A tyrosine at the end of a helix is the landmark of this site, touched by two helices and a loop of the starting binder. It belongs to the target, the pentacotripeptide-repeat region of a PRORP domain-containing protein from Pentapetalae, and the binder is an 81-residue minibinder.

Target sequence: MGKDGRLDTLMKLYMEMQGYSFRPSAPMYVSMIESYVKAGKLDAALRLWDEMKRVDFRPNFGLYTMIVESHAKSGKLDTAMSTFTDMEKAGFLPTSSTYSCLLEMHAASG

Starting binder: PPPEDDAGLSPEARERRRRQRRAMEDLFLLGIAFVRAKDDGTLTPADRARLEREAERALAQLDPDVDVARFRRLMMSLLDN

Here is the predicted structure of the unmutated complex.
Amino acid sequence: MGKDGRLDTLMKLYMEMQGYSFRPSAPMYVSMIESYVKAGKLDAALRLWDEMKRVDFRPNFGLYTMIVESHAKSGKLDTAMSTFTDMEKAGFLPTSSTYSCLLEMHAASG
Amino acid sequence: PPPEDDAGLSPEARERRRRQRRAMEDLFLLGIAFVRAKDDGTLTPADRARLEREAERALAQLDPDVDVARFRRLMMSLLDN
């Protein structure tokens, strides 16, 4: 089973827990999202990110930064810019590294 | 939606519910640790045995009505693959 298959098994574990009225804690969401981002599974990470917000857990500064920078480096302009806007609306101040990632993405896109 | 109200549960039932929630959190975070150790290629047989014992410890905390065998199968799948 490769890296993708292991993450699929982890998601099955999560789904099984939900059958027992289990609700993930905020640290669980953070850990899940971090794992999917590091594996390059950005679509799955975004689904978990949206779920975290839907259940009223507010993402922390580090998670916002991770989503913005990972999507910027992958050329996913719309998601990176949308998440950056949400980061500022949530009251977080992006780092110089985050601004640099966005500027490089914009320069590359023309 | 808000979680179920604990006020209608006996003290023993509330403690059982908290223990199960903690056990499920522990199992999931162990699952993440398994994935990371496999990705890093750093999982020695001793490390694997230790992680398996930790998983079994958490499985033992689940309510008897839970299908523990299914959870064990998923956890062992992460260790084996």

Every structure and outcome here is a model's prediction, not a laboratory measurement. Each design is built on the incumbent, the best design so far, and its changes are kept only if it does better. Changed residues are always the binder's, and the partners they touch are the target's.

## Design 1: positions 21 and 67

Arginine 21 to tryptophan comes with aspartate 67 to tryptophan. The arginine hydrogen-bonds to the backbone of Arg23, and the aspartate's backbone bonds to Tyr20. Together the changes have no clear effect on predicted binding. Trp21 lies against Ser21 and Phe22, and Trp67 against Met17 and Tyr20, perhaps just offsetting the lost bonds.

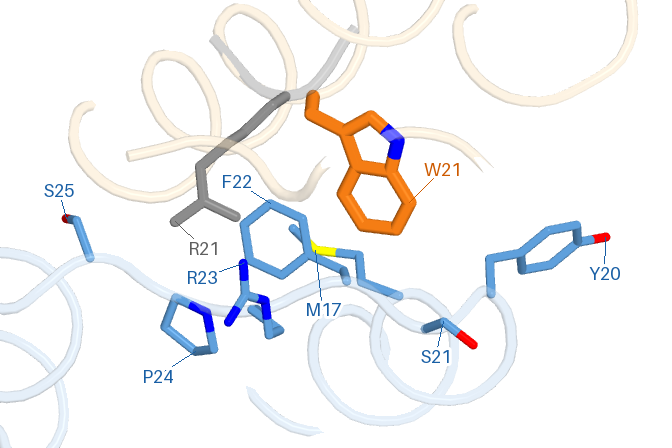
Arginine 21 to tryptophan near the target's Ser21, Phe22 and Arg23, with the old side chain gray, the new one orange and target residues blue. Dashes in these pictures mark polar contacts in a single prediction; the description keeps to bonds found in a majority of the models.

## Design 2: positions 1 and 71

Proline 1 to threonine accompanies phenylalanine 71 to asparagine. The proline has no steady partner, while the phenylalanine touches Leu13, Glu16, Met17 and Tyr20. Predicted affinity falls steeply, and the model cannot place the binder with confidence. The likelier cause is the small, polar asparagine facing a mostly greasy patch.

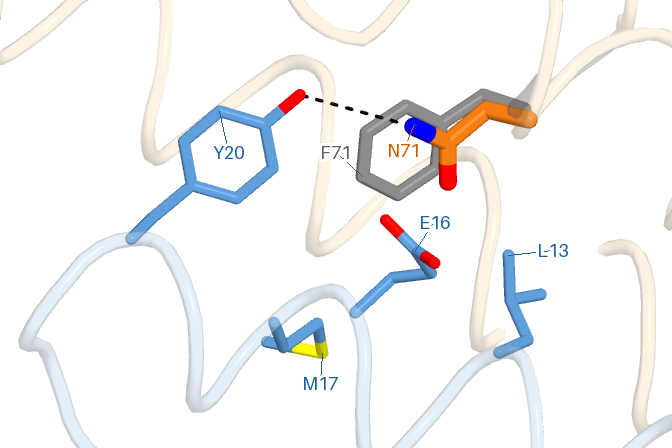
Phenylalanine 71 to asparagine, with the target's Leu13, Glu16, Met17 and Tyr20.

## Design 3: positions 1 and 74

Proline 1 to serine is paired with leucine 74 to isoleucine, where the leucine rests on Lys12 and Leu13. The model leaves the interface about as strong as before. Ser1 finds no steady partner, and Ile74 keeps the old contacts and adds Glu16, as suits a similarly sized hydrophobic residue.

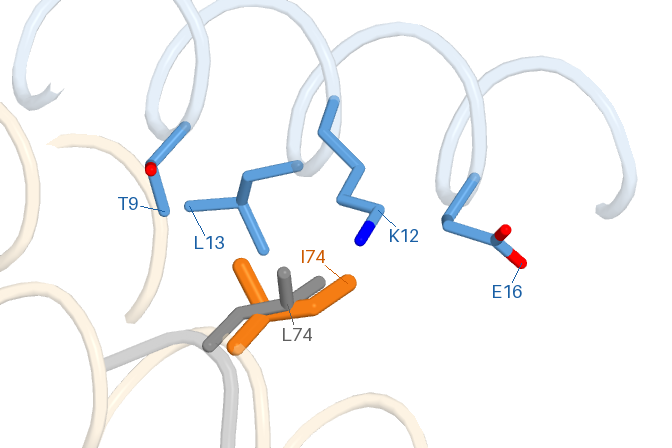
Leucine 74 to isoleucine, with the target's Lys12, Leu13 and Glu16.

## Design 4: position 28

Phenylalanine 28 to lysine replaces a ring nestled among Leu10, Tyr14, Met17, Met28 and Met32. Predicted binding trails the incumbent's by far, and no reliable binding arrangement emerges. This hydrophobic pocket probably cannot accept a buried charge in place of the ring.

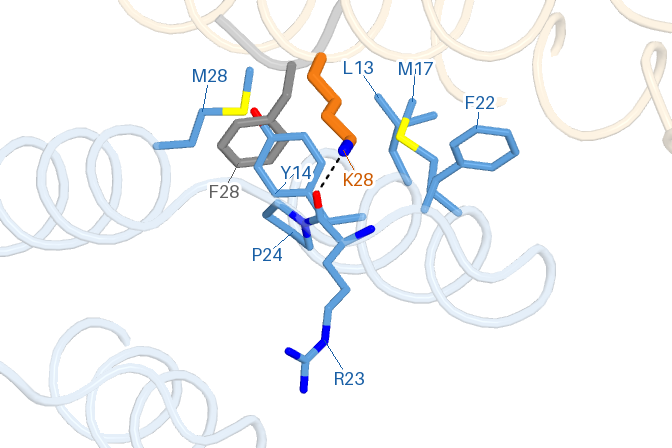
Phenylalanine 28 to lysine, with the target's Tyr14, Met17 and Met28.

## Design 5: positions 25 and 31

Glutamate 25 to isoleucine joins glycine 31 to asparagine. The glutamate lies against Phe22 and Met28, and the glycine grazes Leu10. The pair makes little difference to predicted binding. Ile25 keeps both partners and adds Ser25, apparently standing in for the glutamate's carbon chain, while Asn31 reaches Leu13.

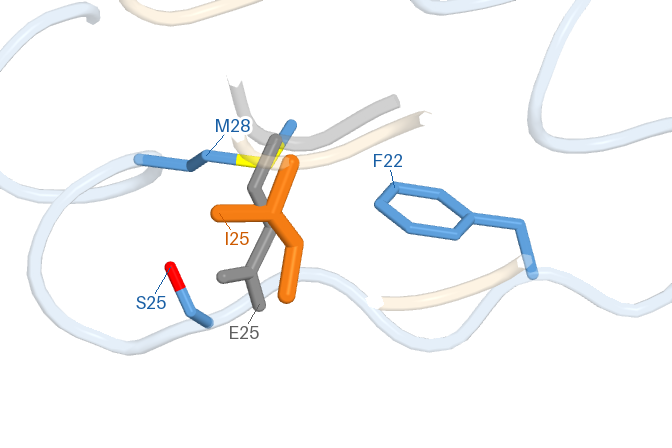
Glutamate 25 to isoleucine, with the target's Phe22, Ser25 and Met28.

## Design 6: positions 24 and 81

Methionine 24 to tryptophan comes with asparagine 81 to glutamine. The methionine touches Met17, Tyr20 and Phe22, and the asparagine touches Met1 and bonds through its backbone to Arg6. Computed affinity hardly moves. Trp24 keeps the same partners, while the longer Gln81 adds hydrogen bonds to Thr9 and the Arg6 backbone. The contacts do not explain why these bring no gain.

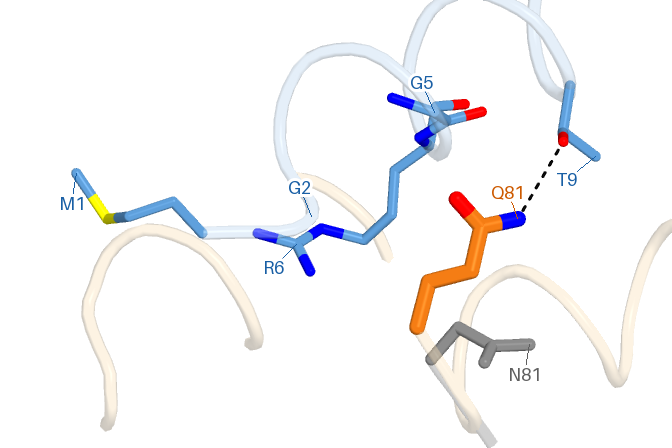
Asparagine 81 to glutamine, with the target's Met1, Arg6 and Thr9.

## Design 7: position 21

Arginine 21 to aspartate reverses the charge of the residue bonded to the backbone of Arg23. The model says this strengthens the interface, making it the new incumbent. Asp21 touches Phe22 and forms a salt bridge with Arg23, which the binder's Asp6 and Arg17 now also contact. An acid probably suits this positive neighbor better than another arginine does.

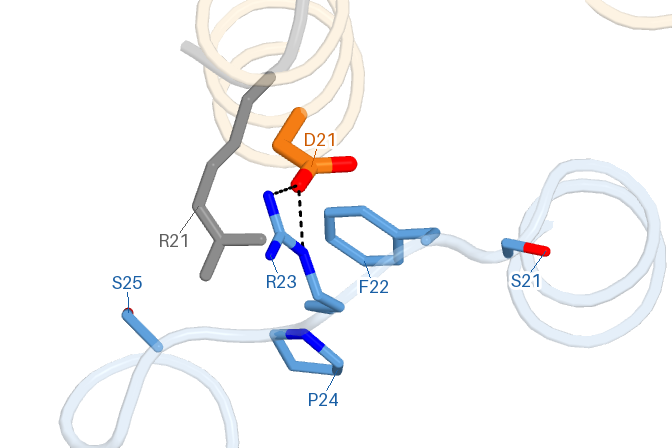
Arginine 21 to aspartate, with the target's Phe22 and Arg23.

## Design 8: positions 25 and 71

Glutamate 25 to alanine accompanies phenylalanine 71 to valine. In this incumbent the glutamate hydrogen-bonds to Ser25 besides touching Phe22 and Met28, and the phenylalanine covers its patch from Leu13 to Tyr20. Predicted binding falls short of the incumbent's. Ala25 retains only Phe22, and Val71 just brushes Leu13 and Glu16, so either shortening could be responsible.

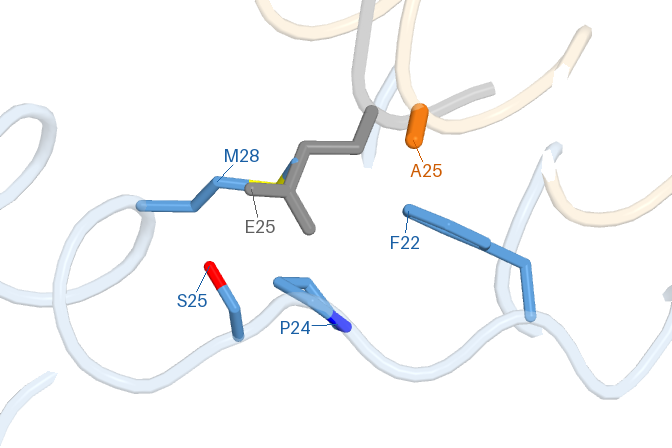
Glutamate 25 to alanine, with the target's Phe22, Ser25 and Met28.

## Design 9: positions 5 and 81

Aspartate 5 to glutamate is combined with asparagine 81 to glutamine. The aspartate has no steady partner, and the asparagine meets Met1 and Arg6. The pair improves predicted binding, and both changes are kept. Glu5 forms a salt bridge with Arg23, and Gln81 again bonds to Thr9 and the Arg6 backbone. Extra reach plausibly helps at either position, but their shares cannot be separated.

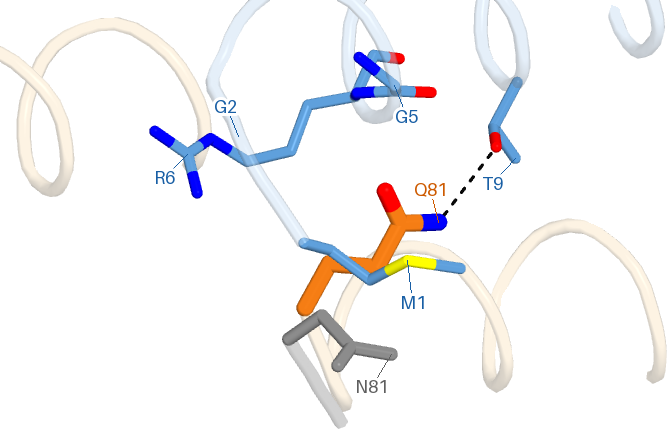
Asparagine 81 to glutamine, with the target's Gly5, Arg6 and Thr9.

## Design 10: position 35

Valine 35 to leucine enlarges a side chain that sits against Arg6 and Leu10. Predicted affinity drops. Leu35 touches Arg6 and Leu7 but loses Leu10, and the binder's Phe34 leaves Arg6. The compact valine seems to fit this spot better.

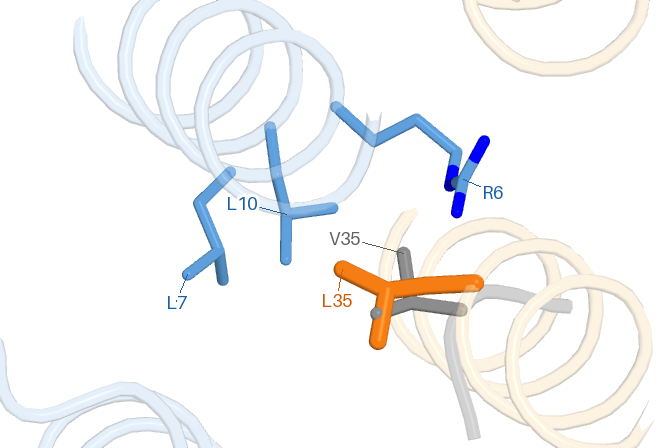
Valine 35 to leucine, with the target's Arg6, Leu7 and Leu10.

## Design 11: positions 21 and 24

Aspartate 21 to leucine comes with methionine 24 to phenylalanine. The aspartate pairs with Arg23 and touches Phe22, while the methionine meets Met17, Tyr20 and Phe22. The modelled interface weakens greatly. Phe24 keeps those partners, but Leu21 holds only Phe22, and the binder's Asp6 and Arg17 also release Arg23. The missing acid is the likelier cause.

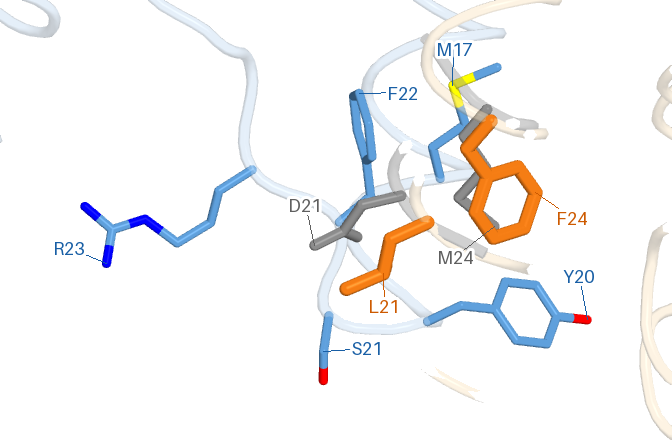
Aspartate 21 to leucine and methionine 24 to phenylalanine, with the target's Met17, Tyr20, Phe22 and Arg23.

## Design 12: positions 32 and 74

Isoleucine 32 to leucine joins leucine 74 to isoleucine. Residue 32 touches Leu10, and residue 74 now touches Lys12, Leu13 and Glu16. Predicted binding surpasses the incumbent's, so both changes carry forward. Leu32 adds Ser31, while Ile74 keeps the same partners. Since Ile74 brought no gain in design 3, a better fit at position 32 is plausible, though that change is not tested alone.

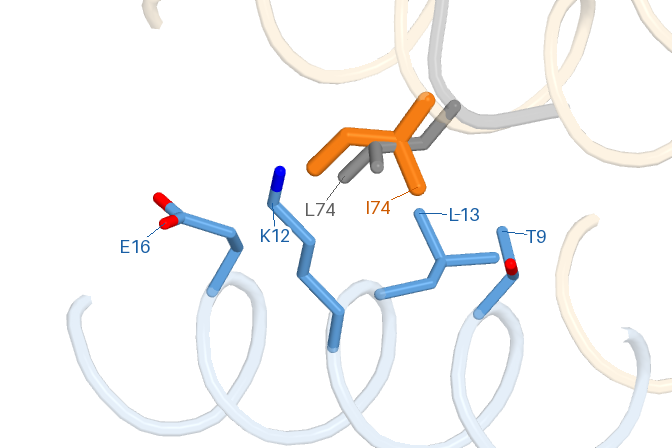
Leucine 74 to isoleucine, with the target's Lys12, Leu13 and Glu16.

## Design 13: position 25

Glutamate 25 to tyrosine replaces the residue that bonds to Ser25 and lies against Phe22 and Met28. The change severely impairs predicted binding. Tyr25 retains only Met28, and the binder's Asp6 and Arg17 lose Arg23. Isoleucine was tolerated here in an earlier background, so the ring's bulk may matter along with the lost hydrogen bonds.

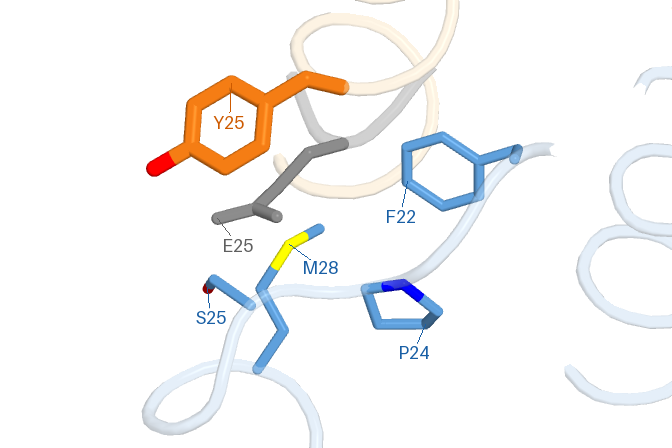
Glutamate 25 to tyrosine, with the target's Phe22, Ser25 and Met28.

## Design 14: positions 38 and 78

Lysine 38 to glutamine accompanies leucine 78 to glutamate. The lysine touches Arg6, and the leucine touches Arg6, Thr9 and Leu10. Computed affinity stays about level. Gln38 hydrogen-bonds to Arg6, while Glu78 only skims Met1 and Thr9. The binder's Leu79 takes over the old leucine's partners, which may cushion the loss.

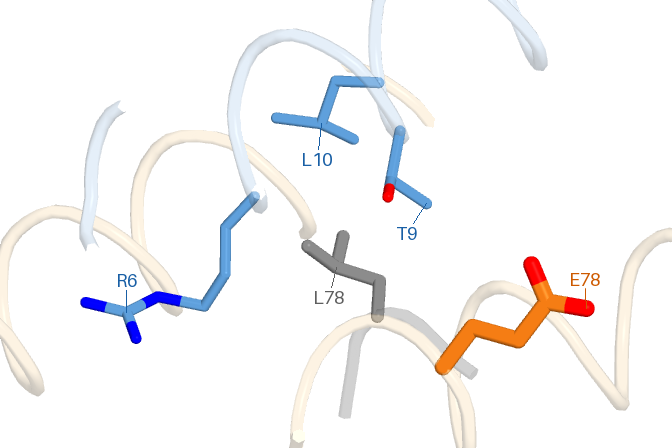
Leucine 78 to glutamate, with the target's Arg6, Thr9 and Leu10.

## Design 15: positions 71 and 74

Phenylalanine 71 to lysine is paired with isoleucine 74 to valine. Between them, the old residues cover Lys12, Leu13, Glu16, Met17 and Tyr20. The model finds a much weaker interface. Lys71 and Val74 make only glancing contact, and the lysine forms no salt bridge with Glu16. This surface probably needs substantial hydrophobic side chains.

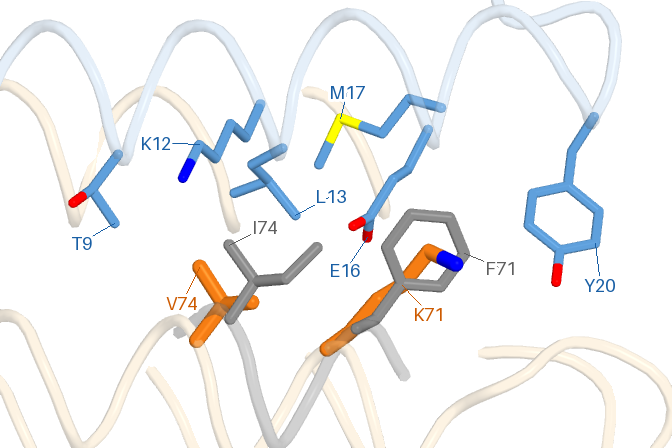
Phenylalanine 71 to lysine and isoleucine 74 to valine, with the target's Leu13, Glu16, Met17 and Tyr20.

## Design 16: positions 21 and 81

Aspartate 21 to arginine and glutamine 81 to asparagine restore the starting residues. The aspartate engages Phe22 and Arg23, and the glutamine bonds to Arg6 and Thr9. Predicted binding lags far behind the incumbent's. Arg21 merely grazes Ser21, the binder's Asp6 and Arg17 lose Arg23, and Asn81 loses Thr9. Design 7 suggests that the charge reversal accounts for at least part of the fall.

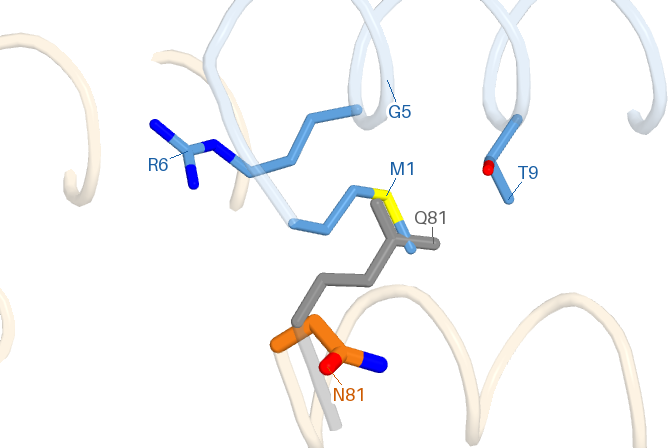
Glutamine 81 to asparagine, with the target's Met1, Arg6 and Thr9.

## Design 17: position 39

Aspartate 39 to asparagine neutralizes a residue that touches Lys3. The change has no appreciable effect on predicted binding. Asn39 makes only faint contact with Arg6. The aspartate has no salt bridge in this incumbent, so there was probably little to lose.

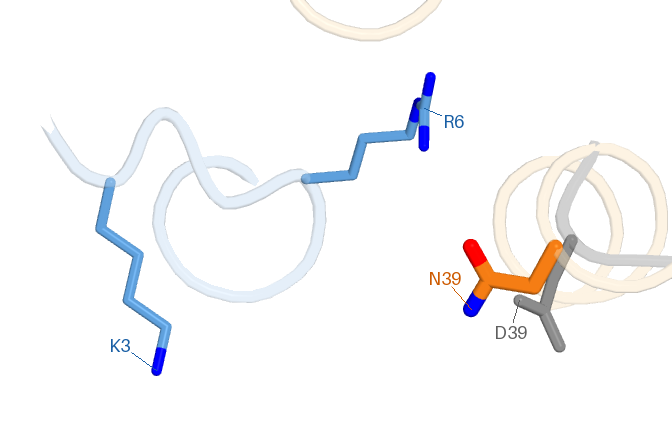
Aspartate 39 to asparagine, with the target's Lys3 and Arg6.

## What the target wants

The best design is design 12, with a confidently modelled interface and predicted binding far better than the start's. It carries aspartate 5 to glutamate, arginine 21 to aspartate, isoleucine 32 to leucine, leucine 74 to isoleucine and asparagine 81 to glutamine.

Final binder: PPPEEDAGLSPEARERRRRQDRAMEDLFLLGLAFVRAKDDGTLTPADRARLEREAERALAQLDPDVDVARFRRIMMSLLDQ

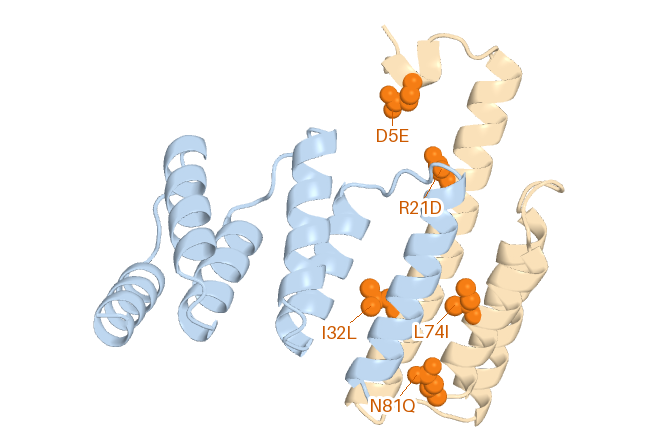
The final complex, with the target pale blue, the binder pale orange and side chains that differ from the start as orange spheres.

The predictions favor a hydrophobic center built on the binder's Phe28, in the pocket around the target's Tyr14 and Met17, and its Phe71, over the target's Leu13 and Tyr20. Around these they favor a compact valine at binder position 35 and medium-sized aliphatic residues at 32 and 74.

At the edges, they favor acids facing the target's Arg23, most clearly at binder position 21 and possibly at 5. The binder's Glu25 suits the target's Ser25, and its Gln81 reaches the target's Arg6 and Thr9, though the glutamine's benefit is not isolated. Binder positions 38, 39 and 78 appear more forgiving.

The predictions argue against lysine at binder position 28, small or polar residues at 71, tyrosine at 25, leucine at 35, and giving up the acid at 21.